# Reviewing a nanobody against a tail assembly chaperone

The starting design was a 114-residue nanobody modelled against a tail assembly chaperone, whose sequence here may represent a single domain. Nothing was measured experimentally: all structures and binding effects are computed predictions.

Target sequence: MTFEVPASQASIKQNQFEFKIPGERKGRSLPKMEFLPLGIRNRMAQAAKPLQAAEEAGRKPSDDELEAMGQVQLDLLERYSPGVTDALDETQLSALLVAWQEASGISVGE

Starting nanobody: QVQLVESGGGLVQAGGSLRLSCAASGSNIGFYYVGWYRQAPGKQRELVAAIGMFGRTNYADSVKGRFTLSRDNAKNTVYLQMNSLKPEDTAVYYCNVDGLRSYWGQGTQVTVSS

The two are predicted to dock like this:
Amino acid sequence: MTFEVPASQASIKQNQFEFKIPGERKGRSLPKMEFLPLGIRNRMAQAAKPLQAAEEAGRKPSDDELEAMGQVQLDLLERYSPGVTDALDETQLSALLVAWQEASGISVGE
Amino acid sequence: QVQLVESGGGLVQAGGSLRLSCAASGSNIGFYYVGWYRQAPGKQRELVAAIGMFGRTNYADSVKGRFTLSRDNAKNTVYLQMNSLKPEDTAVYYCNVDGLRSYWGQGTQVTVSS
């Protein structure tokens, strides 16, 4: 007897974030951030801890702390949209990350 | 290339007000930490006001109650409302956005005369 894991809420279309890359006719999609697998959410949480500590201390994050969080987010974009980090420049990737956060109901510093 | 453009600086008498603006050129950029810093001649750059990705707003003690950081998401612009200005507030004010990288503006001069 094999236990079957139930289908994820991430598979529901309303829980997907959709976007288009310039020059591509077909859109891409990836799960909204709250529907990411637990292990991925834990990776994001670990990278965010130094940023939270800096914020609570009134300290500006270091370059290393920013790079660690940024790299986790870029890895996630690439995981769910293969080739995106080769197709877009830094400004475009930053805008895409903001759009993904906003679609996911995550607002930094509102 | 991302450029932050500060505006709203100038000369003002003590007790006056100024509103600084900071906008990213060309596109919306994400941030983990955004704020205003200032540097007076011969002094180190110091935090004035900032807000982080977890929603905490931090103000320097010297400006608390007088300065207000705010954001207009529709315009992708961050503001610093500076009230009850003092000569000690004279400095170059820099906008900083920490996202995938740390971005800095070129600065805007604020001069408060007695």

Residues are numbered sequentially along each chain, without an antibody numbering scheme.

The nanobody sat on a largely helical surface. In CDR1, Y32 lay against the target's L51, L66, M69 and Q73. CDR2 gathered around target E55, hydrogen bonding to it through the backbone from M53 to R56. In CDR3, L100 nestled among target G70, L74, L93, S94 and L97, while D98 and R101 formed salt bridges with target K60 and E90, respectively.

In each round, a script made an edit to the best design so far, the incumbent, and the two were compared.

## Round 1: G55R

In the G55R variant, the predicted interaction with the target was weakened. The CDR2 glycine had hydrogen bonded through its backbone to target E55, whereas arginine only grazed E55 and S107. Framework N73 also lost its hydrogen bond to target E110. Despite the acidic neighbours, no salt bridge formed, and the loop may have needed glycine's backbone freedom.

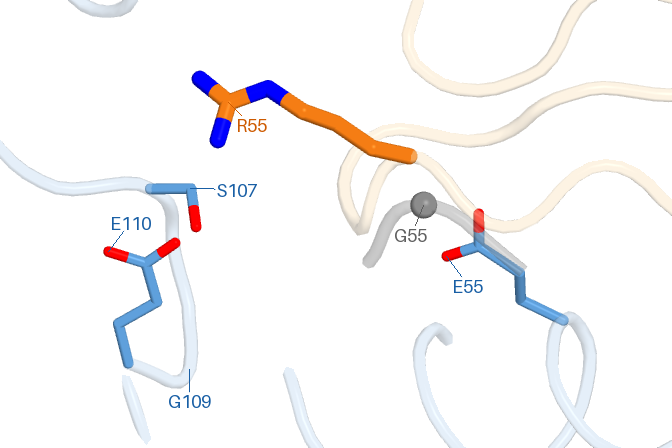
G55R with target E55, S107, G109 and E110, showing the old side chain in gray, the new one in orange and target residues in blue. Dashes in these pictures mark polar contacts in a single prediction; the description keeps to bonds found in a majority of the models.

## Round 2: R56S

The short version for R56S: likely worse binding. Arginine in CDR2 had rested against target E55 and E56, with a backbone hydrogen bond to E55. Serine offered only a hydrogen bond to E55. The binder's Y32 also lost contact with target L51, L66 and M69, so the cost may have arisen partly outside the edited loop.

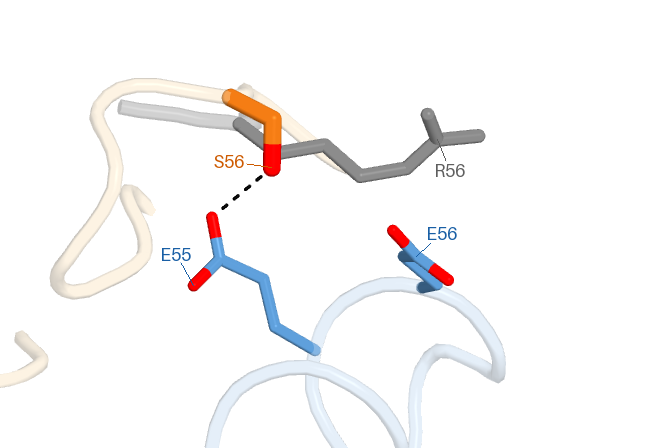
R56S with target E55 and E56.

## Round 3: G52I

Against the incumbent, G52I was predicted to bind far more weakly. This CDR2 glycine had only skimmed target E55, V108 and G109, and with isoleucine the complex could not be modelled reliably. A branched side chain plausibly lacked room or distorted the loop.

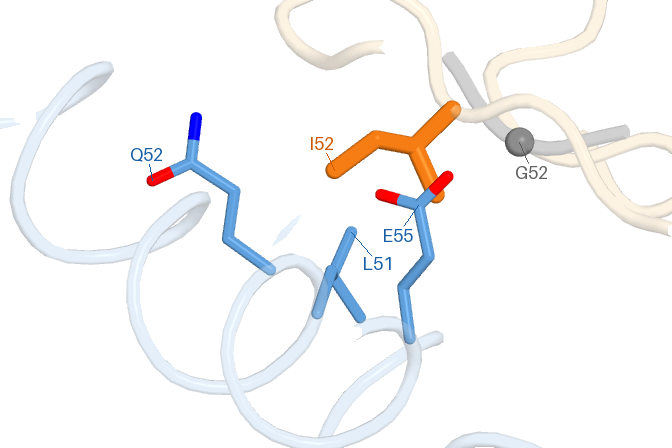
G52I with target L51, Q52 and E55.

## Round 4: S102E

With S102E, the modelled interaction was strengthened. The CDR3 serine's hydrogen bond to target K60 became a salt bridge, and that charge pairing probably explained the gain. Framework N73 lost its bond to target E110, as in round 1, suggesting that this bond was dispensable. S102E was carried forward in the new incumbent.

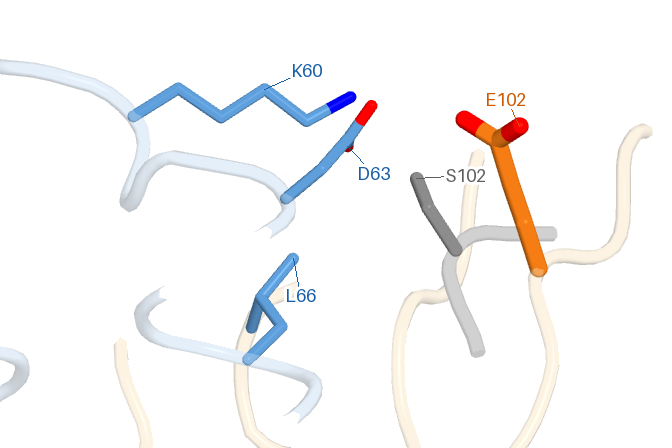
S102E with target K60, D63 and L66.

## Round 5: F54I

For F54I, the prediction was worse binding. The CDR2 phenylalanine had lain against target L51, Q52 and E55. Isoleucine retained Q52 and E55, including the backbone hydrogen bond, but no longer reached L51, pointing to a loss of hydrophobic contact. The binder's D98 also came close to the similarly charged target D63.

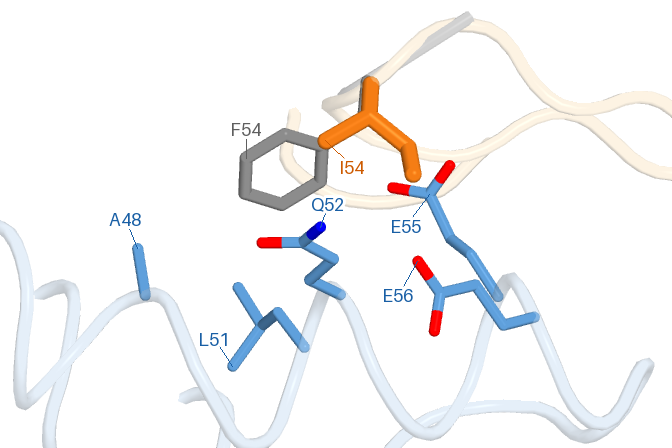
F54I with target A48, L51, Q52, E55 and E56.

## Round 6: R101G

R101G versus the incumbent: about equivalent in predicted binding. Although this CDR3 arginine had formed a salt bridge in the starting model, it only brushed target E90 in the incumbent, as did glycine. The binder's I29 gained contact with target S94. The arginine apparently contributed little, but the edit brought no advantage and was not kept.

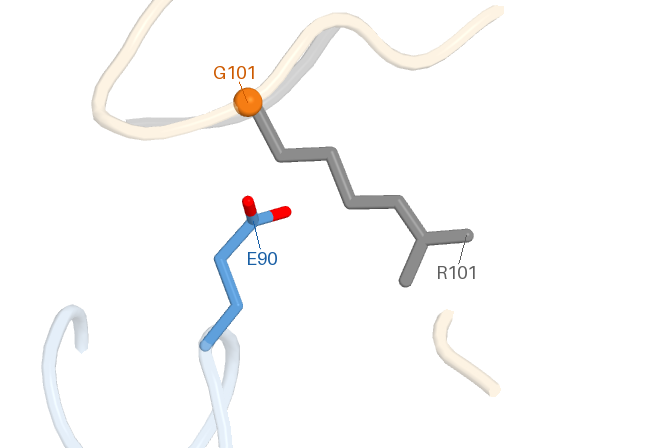
R101G with target E90.

## Round 7: M53I

In the M53I variant, the computed interaction was weakened. Isoleucine preserved this CDR2 position's contact with target L51 and backbone bond to E55, and added contact with V108. Elsewhere, the binder's Y32 lost target L51, while D98 pressed against target K60 and approached D63. Branching may have unsettled the neighbouring residues, outweighing the local gain.

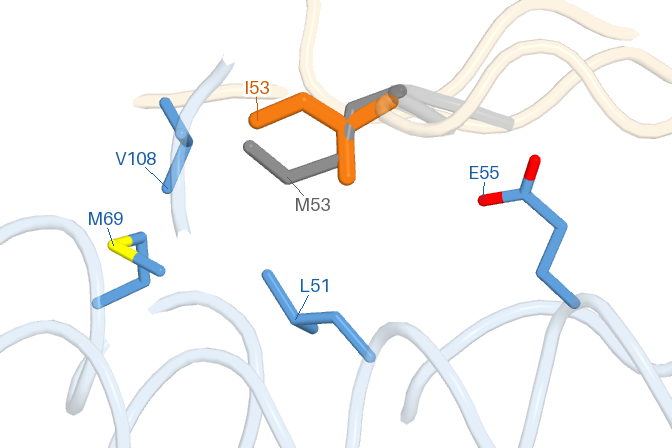
M53I with target L51, E55, M69 and V108.

## Round 8: F54L

The short version for F54L: likely much worse binding. Replacing the ring that had covered target L51, Q52 and E55 left no trustworthy placement of the nanobody. Together with F54I, this suggested that hydrophobicity alone was insufficient, although the contacts did not explain why leucine fared worse than isoleucine.

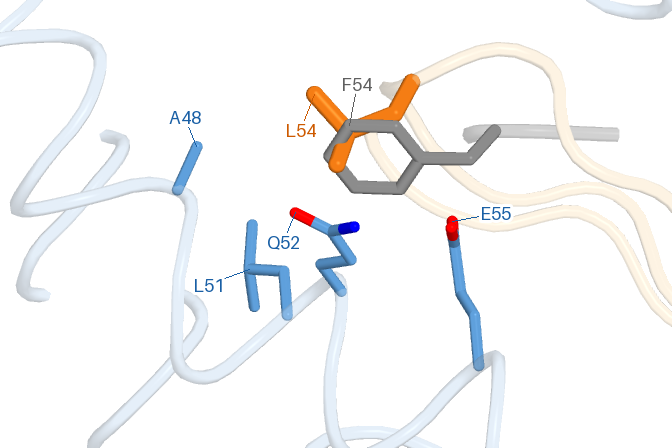
F54L with target A48, L51, Q52 and E55.

## Round 9: L100N

Compared with the incumbent, L100N had far weaker predicted binding. The CDR3 leucine had filled a mostly nonpolar patch formed by target G70, L74, L93, S94 and L97. Asparagine gave this up and merely grazed E90, probably because its amide suited water better than a leucine-rich surface. The binder's D98 again moved against target K60 and near D63.

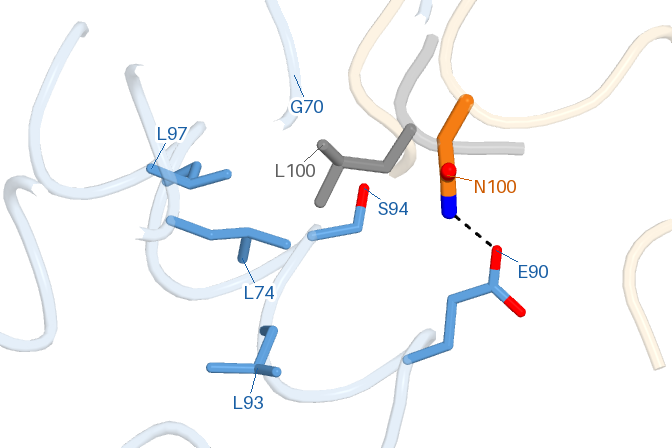
L100N with target G70, L74, E90, L93, S94 and L97.

## Round 10: S27W

In the S27W variant, the predicted interaction was essentially preserved. The CDR1 serine had scarcely reached target T91 and A95, whereas tryptophan lay against both and Q92. Binder N28 gained an internal hydrogen bond or a bond across the interface to a residue numbered E102, and framework R71 met target V108. The extra contact brought no clear benefit, perhaps because this edge was exposed, and the incumbent stood.

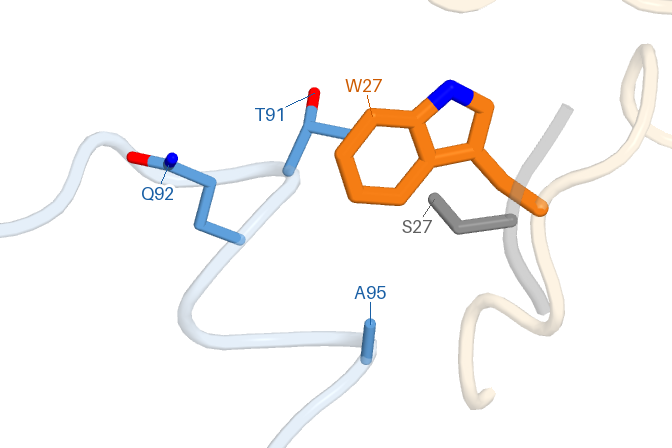
S27W with target T91, Q92 and A95.

## Round 11: F54K

For F54K, much worse binding was expected. The phenylalanine's contacts with target L51, Q52 and E55 gave way to a model too uncertain to interpret. Lysine could in principle have paired with E55, but its flexible, charged chain was presumably a poor substitute for a broad ring.

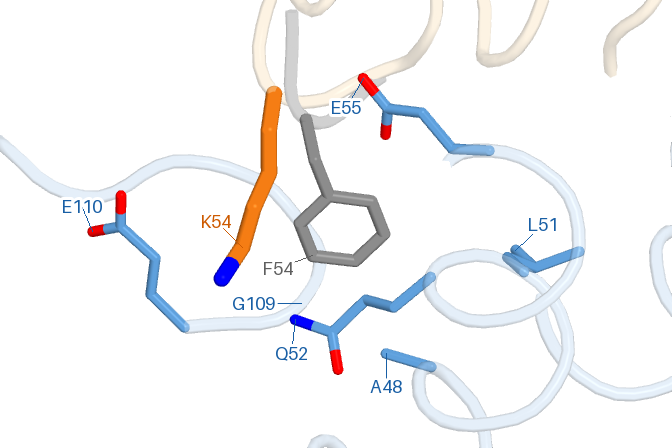
F54K with target A48, L51, Q52, E55, G109 and E110.

## Round 12: R101Y

R101Y versus the incumbent: no real difference in predicted binding. Tyrosine settled against target E90, which arginine had only brushed, while binder L100 lost contact with target S94. With glycine also tolerated, position 101 appeared to demand little of its side chain. Arginine remained.

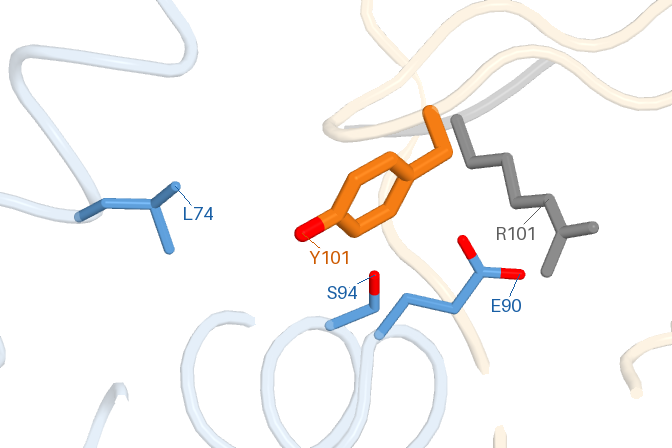
R101Y with target L74, E90 and S94.

## Round 13: L100T

With L100T, the modelled interaction was greatly weakened. Threonine hydrogen bonded to target S94 but surrendered leucine's close fit, including the contacts with L74, L93 and L97. Binder Y32 also lost target G70. A polar bond at the rim apparently could not repay the loss of buried nonpolar surface.

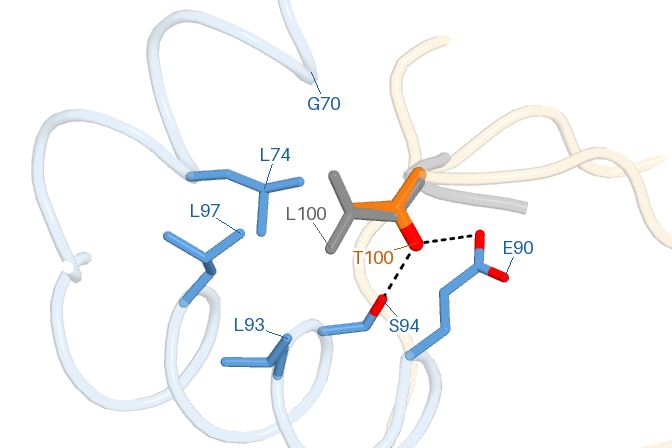
L100T with target G70, L74, E90, L93, S94 and L97.

## Round 14: L100V

The short version for L100V: likely far worse binding. Valine made only glancing contact with target E90, S94 and L97, leaving leucine's patch unfilled. Since valine is also hydrophobic, polarity alone could not account for the losses at this position. Leucine's reach and shape probably mattered as well.

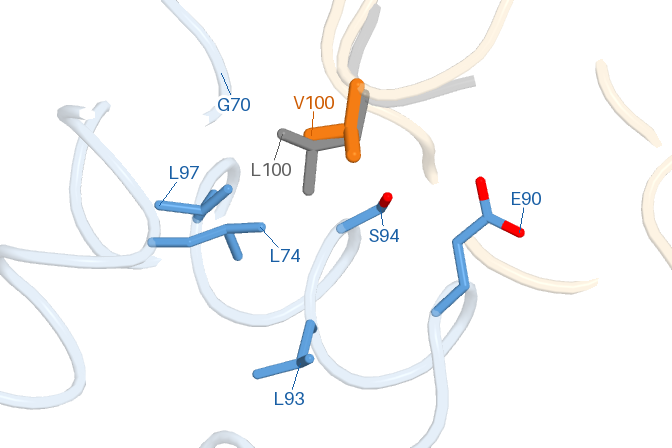
L100V with target G70, L74, E90, L93, S94 and L97.

## Round 15: E102Y

Against the incumbent, E102Y was predicted to be far weaker. It removed the glutamate that paired with target K60, and no dependable binding arrangement emerged. Because neutral serine had supported a complex here, tyrosine's bulk may have added to the cost of losing the charge.

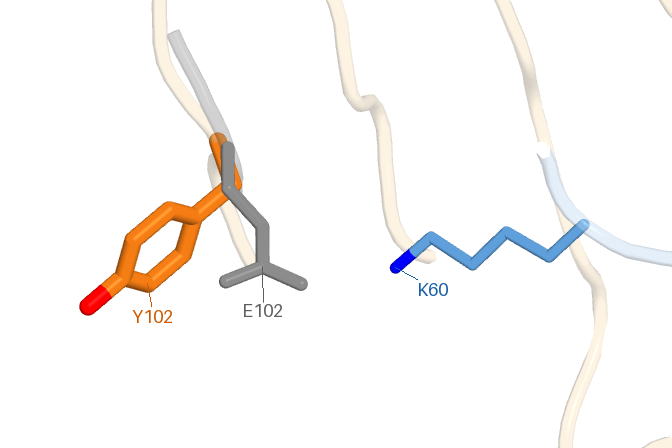
E102Y with target K60.

## Round 16: G30Y

In the G30Y variant, the predicted interaction was strengthened. The CDR1 glycine had hardly touched target S94 and V98. Tyrosine lay against target Q73, S94, L97, V98 and Q101, hydrogen bonding to both glutamines and, through its backbone, to S94. A nonpolar ring with a polar tip seemed well matched to this mixed surface. G30Y joined S102E in the incumbent.

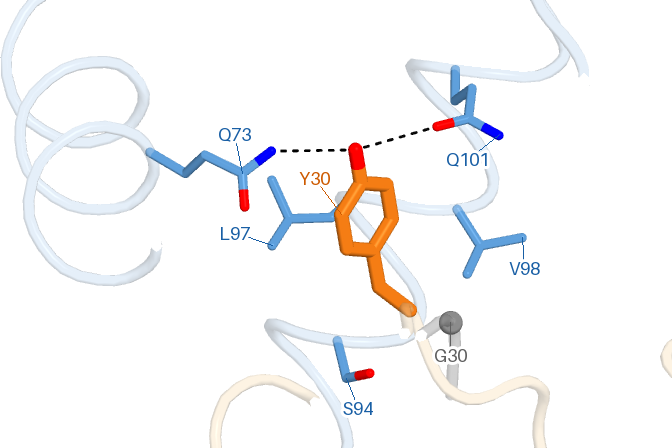
G30Y with target Q73, S94, L97, V98 and Q101.

## Round 17: D98V

For D98V, the prediction was better binding. Valine kept this CDR3 position's contact with target L66 but gave up the salt bridge to K60, and binder L100 lost target S94. A nonpolar side chain plausibly suited L66 better, while binder E102 still supplied a partner for K60. The edit also removed an acid that had approached target D63 in several variants. D98V was carried forward.

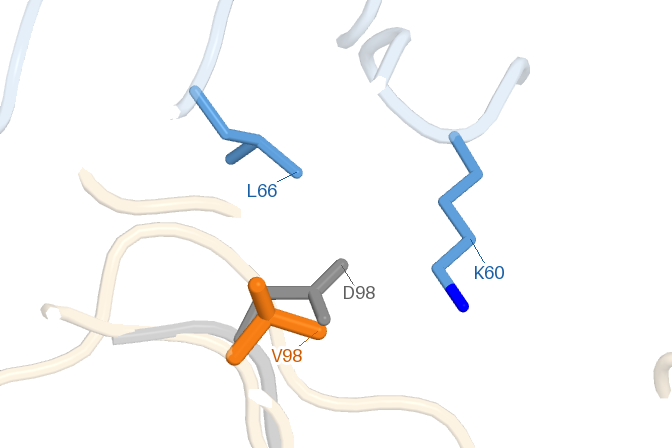
D98V with target K60 and L66.

## Round 18: F54K

F54K versus the updated incumbent: far weaker predicted binding. This time the model could be interpreted. Lysine retained target Q52 and E55, including the backbone bond, but lost L51, as isoleucine had. Binder Y32 and L100 both lost contact with target G70, and Y32 its hydrogen bond there, although L100 regained S94. The ring may therefore have helped seat the wider interface.

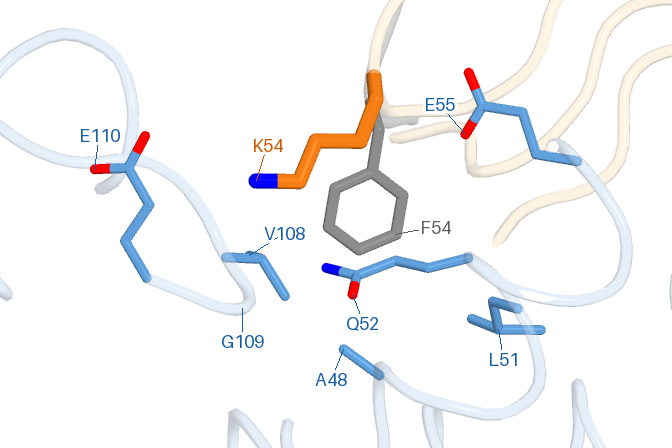
F54K with target A48, L51, Q52, E55, V108, G109 and E110.

## Round 19: R56T

In the R56T variant, the computed interaction was largely preserved. Threonine lost target E56 but kept the backbone bond and close contact with E55, adding a side-chain hydrogen bond to it. Serine had not kept that close contact, which might explain the different outcomes, though it was tested on an earlier incumbent. Arginine stayed.

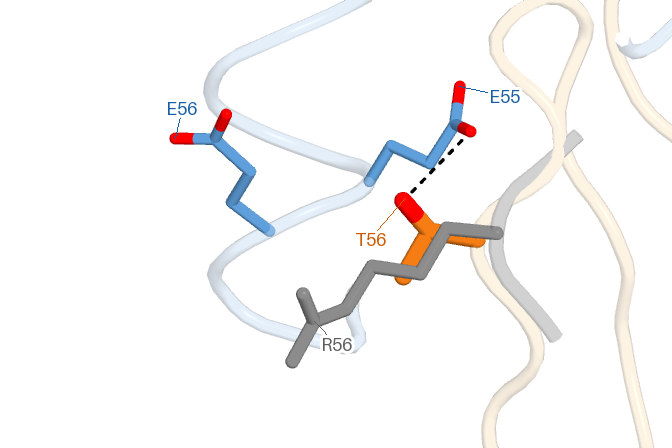
R56T with target E55 and E56.

## The final design: G30Y, D98V and S102E

The best design overall was the round 17 incumbent, carrying G30Y, D98V and S102E. Its predicted binding was far better than that of the start, and its interface was modelled with confidence.

Final nanobody: QVQLVESGGGLVQAGGSLRLSCAASGSNIYFYYVGWYRQAPGKQRELVAAIGMFGRTNYADSVKGRFTLSRDNAKNTVYLQMNSLKPEDTAVYYCNVVGLREYWGQGTQVTVSS

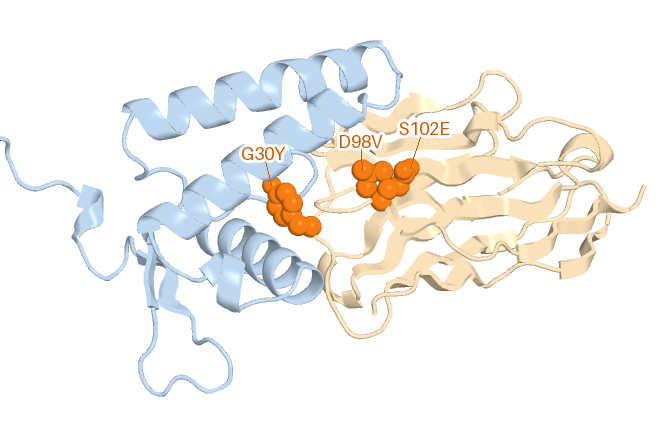
The whole final complex, with the target in pale blue, the binder in pale orange and side chains that differ from the start as orange spheres.

## What this target wants from a binder

The predictions favored well-fitted hydrophobic side chains at binder positions 54 and 100. Phenylalanine at 54 reached target L51, and leucine at 100 filled the patch around target L74, L93 and L97. Every replacement tried at either position, including the hydrophobic ones, lowered predicted binding.

In CDR1, the models favored tyrosine at 30, covering target L97 and V98 while bonding to Q73 and Q101. Binder Y32 also made broad contact, but was never edited. In CDR3, they favored glutamate at 102 to pair with target K60 and, with that in place, valine at 98 against target L66.

Around target E55, the predictions favored preserving CDR2's backbone hydrogen bonds, with glycine at 52 and 55, methionine at 53, and arginine or threonine at 56. Binder positions 27 and 101 tolerated the edits tried without clear gain. The changes to avoid, on these predictions, were bulk at the CDR2 glycines or at 102, loss of the ring at 54, and shorter or polar side chains at 100.